# Substitutions in a minibinder against a putative Se/S carrier protein

The target is a putative Se/S carrier protein-like domain-containing protein from Bacillota.

Target sequence: MQEYFGIAAFRSRQQVLRFEAALKREGLPVRVISTPREVALGCGLSVQFPIEDAPAVIDAVNRLHPEHLIGVYRVEKGGGRSKLTVLRQ

Starting binder sequence: HSKNKRVFYIDVTTPAWIPVDDKDGYASIMVMVRVLPRVNKELKKLGLVATEIDLIGDKDLGRRKYDKEDGIEYPLTRKTYRIKVEDAQ

A model of the two together, with the target as the first chain:
Amino acid sequence: MQEYFGIAAFRSRQQVLRFEAALKREGLPVRVISTPREVALGCGLSVQFPIEDAPAVIDAVNRLHPEHLIGVYRVEKGGGRSKLTVLRQ
Amino acid sequence: HSKNKRVFYIDVTTPAWIPVDDKDGYASIMVMVRVLPRVNKELKKLGLVATEIDLIGDKDLGRRKYDKEDGIEYPLTRKTYRIKVEDAQ
């Protein structure tokens, strides 16, 4: 089964939490996702958002200029495969 | 030569730091989030930028590698990524 969503990834845990809070304040149904420590080549957190909200998230990036942004991506996940499409970096 | 699309394939041999019981698939996603900036750094030297990364192969090589930081052995895998690129603008 294929799953589609967006993520905004940062190098800093603090920036992930700040960005999540900002998006929630704007009424967006976002959440933080985390990974096991084995993947932590840096911050293991990202802000997950419904893909239909990507324009609003990108507008927020452009308005807030958050520090340490890696990028905003569309994720397609399923069948043991994962694909990222770059929306903003 | 008449390429209308720019697609690169890379193989990365790495310990399987990703948990084998990854039910959510988030670890695999976060590995790609960390790989993309490094790929883009190299692509930038060629005037290119990655727009998509797709994990299309993940082969267990039948060998293990000792990880000094964790003090345990991990399966050695070969991951194949397909990367779409555009001219950097």

All structures and outcomes here are computed predictions, with no experiments behind them.

## A27→N + L55→Y

Binder A27, in helix 1, grazes target T35, P36 and V39, while L55, in strand 2, pairs its backbone with target S82. Predicted affinity decreases, so the starting design remains the parent sequence. Y55 keeps the pairing and packs against S82, but N27 stays marginal and binder D24 loses its backbone hydrogen bond to target K77. That may be the cost, and either substitution could cause it.

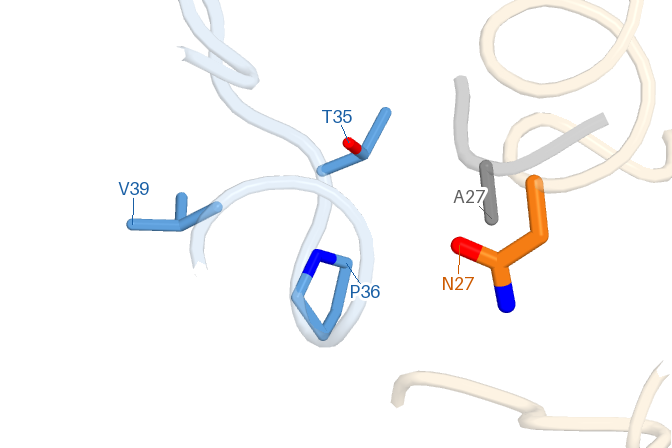
A27→N beside target T35, P36 and V39, with the old side chain gray, the new one orange and target residues blue. Each close-up shows one of several predicted models, with close polar atoms joined by dashes; the description keeps to bonds found in a majority of the models.

## I53→S

Binder I53, in strand 2, meets target L84 through both backbone hydrogen bonding and side-chain packing. The mutant is a large predicted loss, and the model cannot place it reliably. Serine can form the same backbone bonds, so the missing ingredient is probably hydrophobic packing.

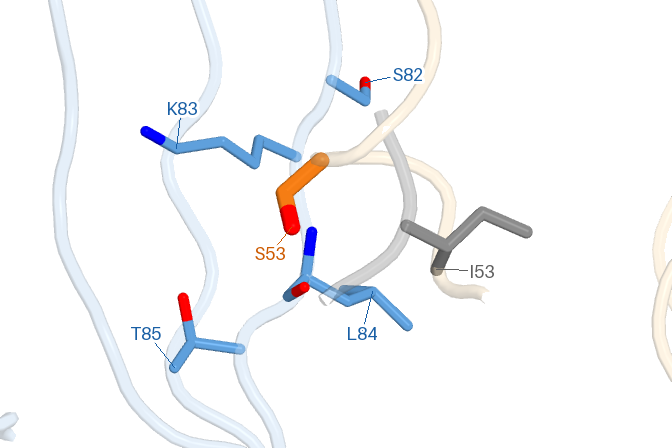
I53→S, overlaid on the parent pose, with target S82, K83, L84 and T85.

## L36→K

Binder L36 rests against target Y73 from helix 1. Lysine here is predicted to destabilize the complex severely. No dependable binding mode emerges, plausibly because a charged group is costly to bury where leucine fits.

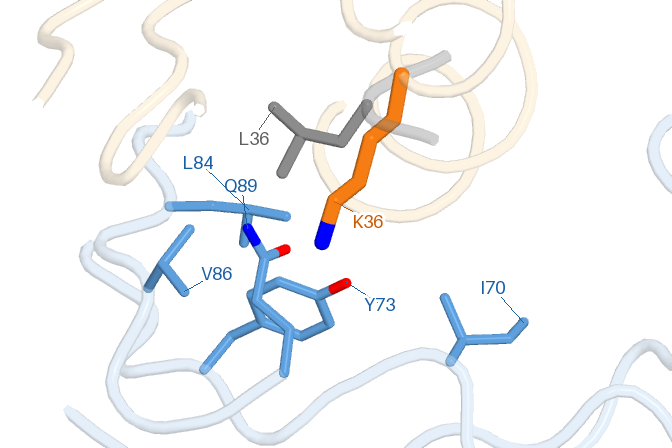
L36→K, overlaid on the parent pose, near target Y73, L84 and V86.

## L36→F + E52→Q

Binder L36 contacts target Y73, and E52, in strand 2, forms a salt bridge with target K83. By the model, this mutant is far less likely to bind, and its position is uncertain. Phenylalanine may be too bulky and glutamine removes the charge, but their effects cannot be separated.

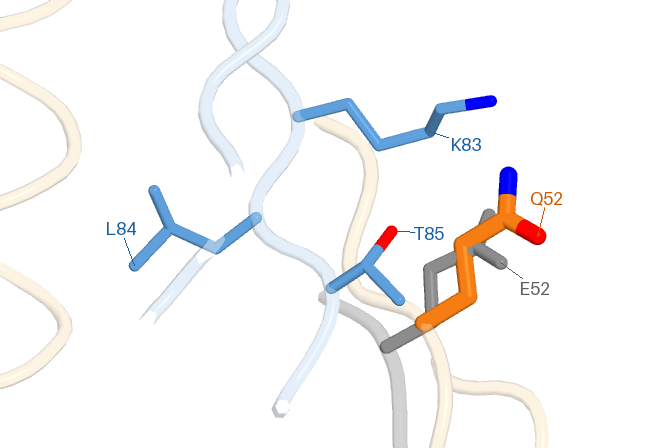
E52→Q, overlaid on the parent pose, with target K83, L84 and T85.

## S28→Y + Y74→D

Binder S28, in helix 1, only brushes target S82, as Y74, in strand 4, does target E38. Predicted affinity decreases sharply, leaving no trustworthy interface to inspect. Tyrosine might crowd the helix against the target, while aspartate might repel E38 or weaken the binder's sheet.

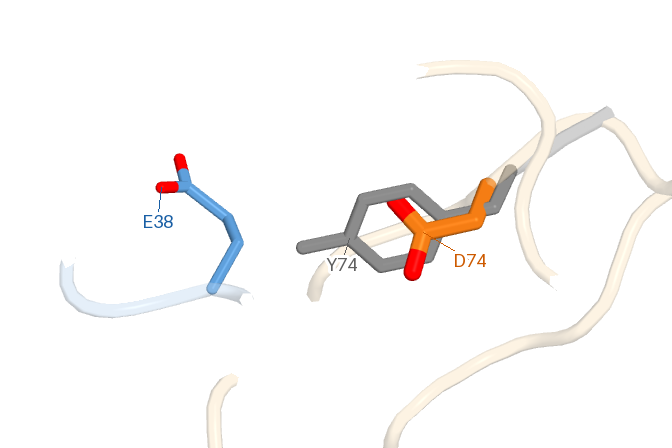
Y74→D, overlaid on the parent pose, beside target E38.

## G57→A + K68→E

Neither binder G57, in strand 2, nor K68, in a loop, touches the target consistently. Predicted affinity is essentially unchanged, and the parent sequence stays. Both new residues remain out of steady contact. Binder E52 trades its salt bridge with target K83 for packing against T85, suggesting that this bridge is replaceable.

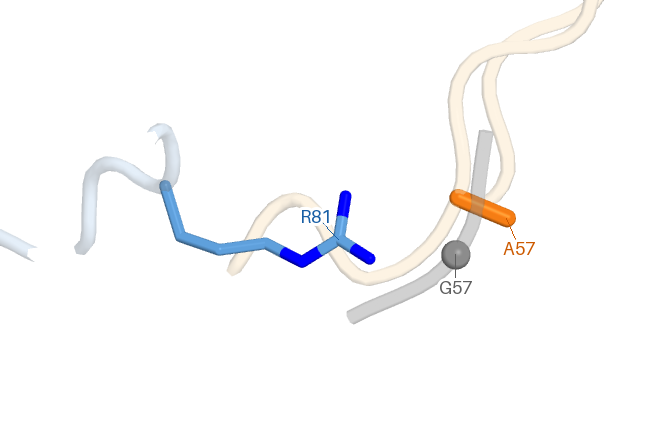
G57→A with target R81.

## V33→S

Binder V33, in helix 1, nestles against target I70 and Y73. Serine brings a large predicted loss. The model finds no convincing complex, probably because a small hydroxyl-bearing side chain leaves this nonpolar patch poorly filled.

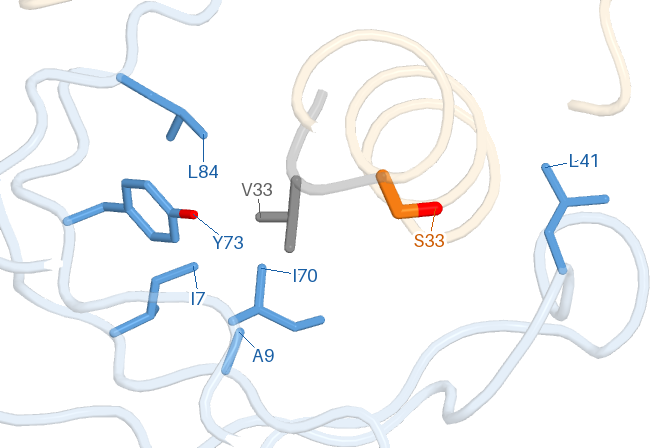
V33→S, overlaid on the parent pose, near target L41, I70, Y73 and L84.

## Y26→D

Binder Y26, in helix 1, hydrogen-bonds to target R31 and lies against I33. Aspartate is predicted to destabilize the complex. D26 finds a salt bridge with target K77, but this apparently cannot replace a ring that offers both packing and a polar tip.

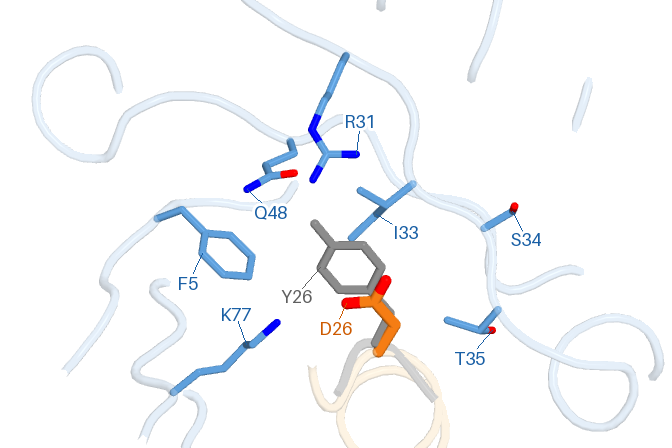
Y26→D among target residues including R31, I33, Q48 and K77.

## A27→L + N40→Y

In helix 1, binder A27 lightly contacts target T35, P36 and V39, and N40 hydrogen-bonds to target Q89. The model makes this mutant much less likely to bind and cannot settle on its placement. Leucine may overfill a tight spot, or tyrosine may disrupt the hydrogen bond.

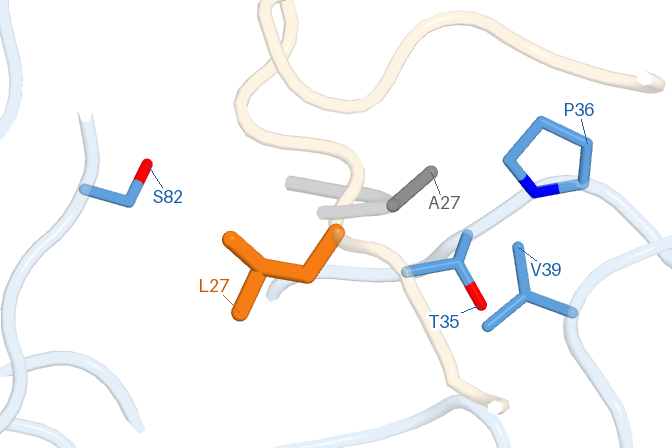
A27→L, overlaid on the parent pose, near target T35, P36 and V39.

## S28→P + M32→N

Binder S28 skims target S82, while M32, a helical turn later, leans on target S82 and L84. Predicted affinity decreases steeply, with no reliable docking. Proline could break the helix and asparagine gives up hydrophobic surface, so either might be enough.

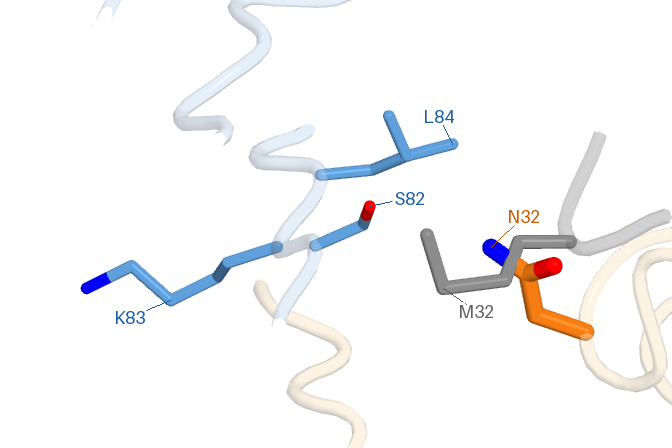
M32→N, overlaid on the parent pose, with target S82, K83 and L84.

## P37→V

Binder P37 sits within helix 1, making only faint contact with target R11 and I70. Valine is predicted to stabilize the complex, and this mutant becomes the parent sequence. V37 packs against target L41 and binder R34 gains a hydrogen bond to the backbone of target E38, although binder V33 loses its packing with target I70. The likely benefits are the new nonpolar contact and a restored backbone NH for the helix.

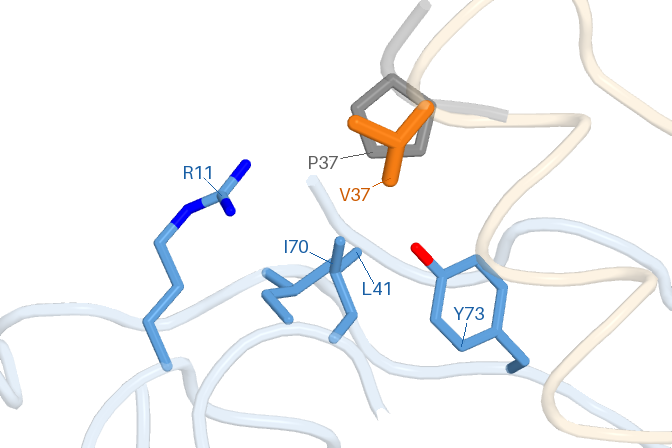
P37→V with target R11, L41, I70 and Y73.

## E73→L

Binder E73, in strand 4, has no lasting target contact. The prediction is about the same, so leucine is not kept. L73 also stays off the interface. Target R81 gains a salt bridge with binder D54 but also has the like-charged binder R82 nearby, and these effects may cancel.

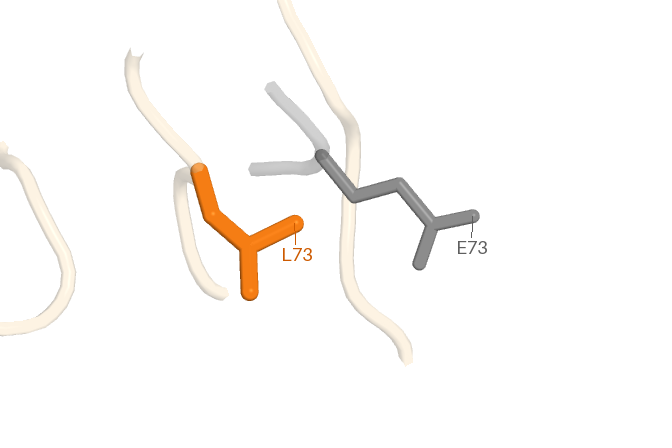
E73→L, with no target residue close enough to draw.

## I53→W + Y74→N

Binder I53 pairs with and packs against target L84, while Y74 has no steady target partner in this parent sequence. The result is a large predicted loss. W53 retains the backbone pairing but loses the packing, and N74 gains no contact. Together with the serine mutant, this suggests that position 53 needs a particular hydrophobic shape, though asparagine may also weaken strand 4.

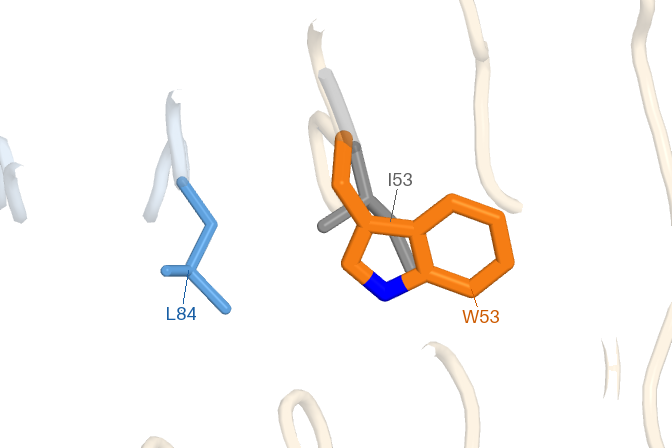
I53→W beside target L84.

## D54→E + P75→K

Binder D54, in strand 2, lies against target K83, and P75, in strand 4, makes no steady contact. Predicted affinity increases greatly, and both substitutions enter the parent sequence. E54 keeps the K83 packing and forms a salt bridge with target R81, while K75 remains off the interface.

Elsewhere, binder Y26 and E52 gain packing with target F5 and T85, respectively. Target E38 gains a salt bridge with binder K65 and no longer sits near the like-charged binder D70. Binder W17 and P19 lose their packing with target V39 and P36. Glutamate's longer reach may help, and removing a strand proline may let the sheet settle differently, but neither substitution is tested alone.

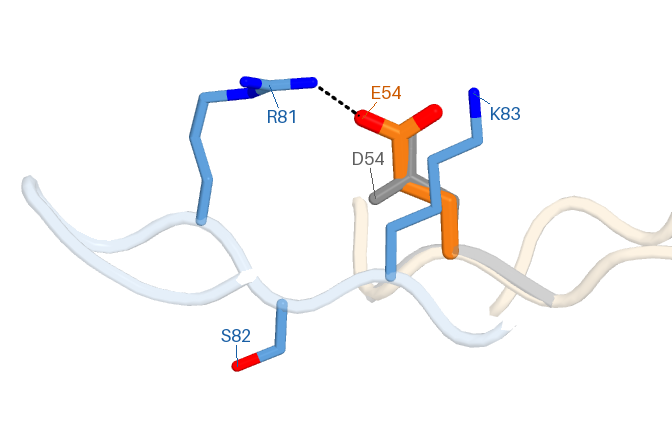
D54→E with target R81, S82 and K83.

## K65→Y

Binder K65, in strand 3, forms the salt bridge with target E38. Predicted affinity holds roughly level, and the parent sequence keeps lysine. Y65 hardly reaches E38, so that bridge probably contributes little to the preceding gain.

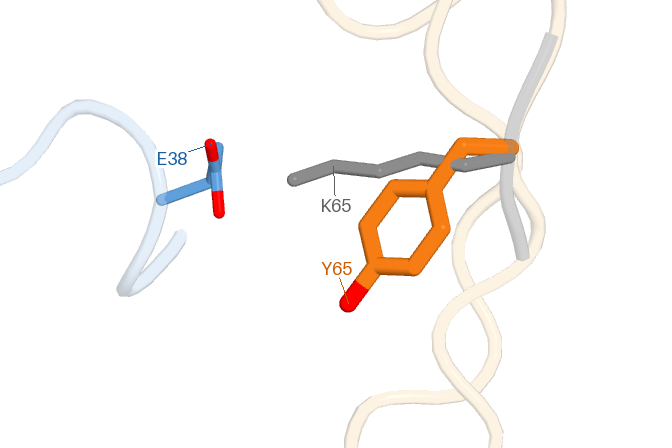
K65→Y beside target E38.

## V33→F

Binder V33 now packs against target Y73. With phenylalanine, the binder is less likely to bind, by the model. F33 reaches target A9, L41, I70, Y73 and L84, and binder L36 also picks up L84, but binder Y26 loses its packing with target I33. The ring may shift the helix, gaining local contacts at the expense of overall fit.

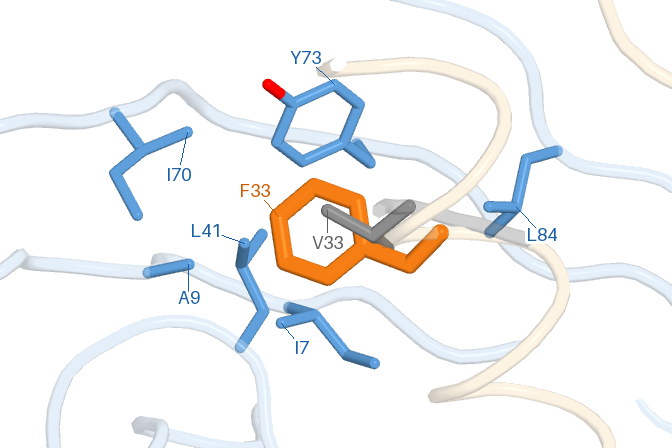
V33→F among target I7, A9, L41, I70, Y73 and L84.

## The resulting design and the target's preferences

The best design carries P37→V + D54→E + P75→K, a large predicted gain over the start, with a confidently modelled interface.

Final sequence: HSKNKRVFYIDVTTPAWIPVDDKDGYASIMVMVRVLVRVNKELKKLGLVATEIELIGDKDLGRRKYDKEDGIEYKLTRKTYRIKVEDAQ

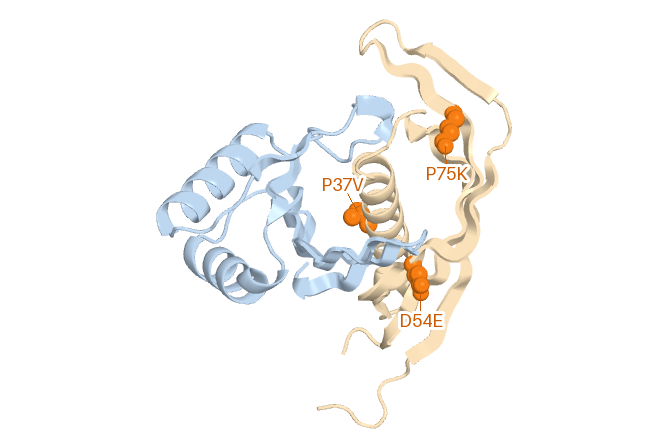
The final complex, with the target pale blue, the binder pale orange and side chains that differ from the start as orange spheres.

The predictions favor a binder whose strand 2 pairs with target S82, L84 and V86 while helix 1 supplies a fitted nonpolar face. On the binder, that means isoleucine at 53 against target L84, valine at 33 and leucine at 36 against target Y73, and valine at 37 against target L41. Binder I29 and M32 extend this face, though neither is tested alone. Tyrosine suits position 26, combining packing against target F5 and I33 with hydrogen bonds to R31 and Q48. Glutamate at 54, facing target R81, is favored together with lysine in place of the strand proline at 75.

The predictions disfavor polar or charged replacements at binder 33, 36 and 53, aspartate at 26, and a bulky aromatic at 33. Evidence against larger residues at 27, 36 and 53 comes only from double mutants. The salt bridges from binder 52 and 65 appear dispensable, so the predictions favor preserving well-fitted packing ahead of adding charge pairs or bulk.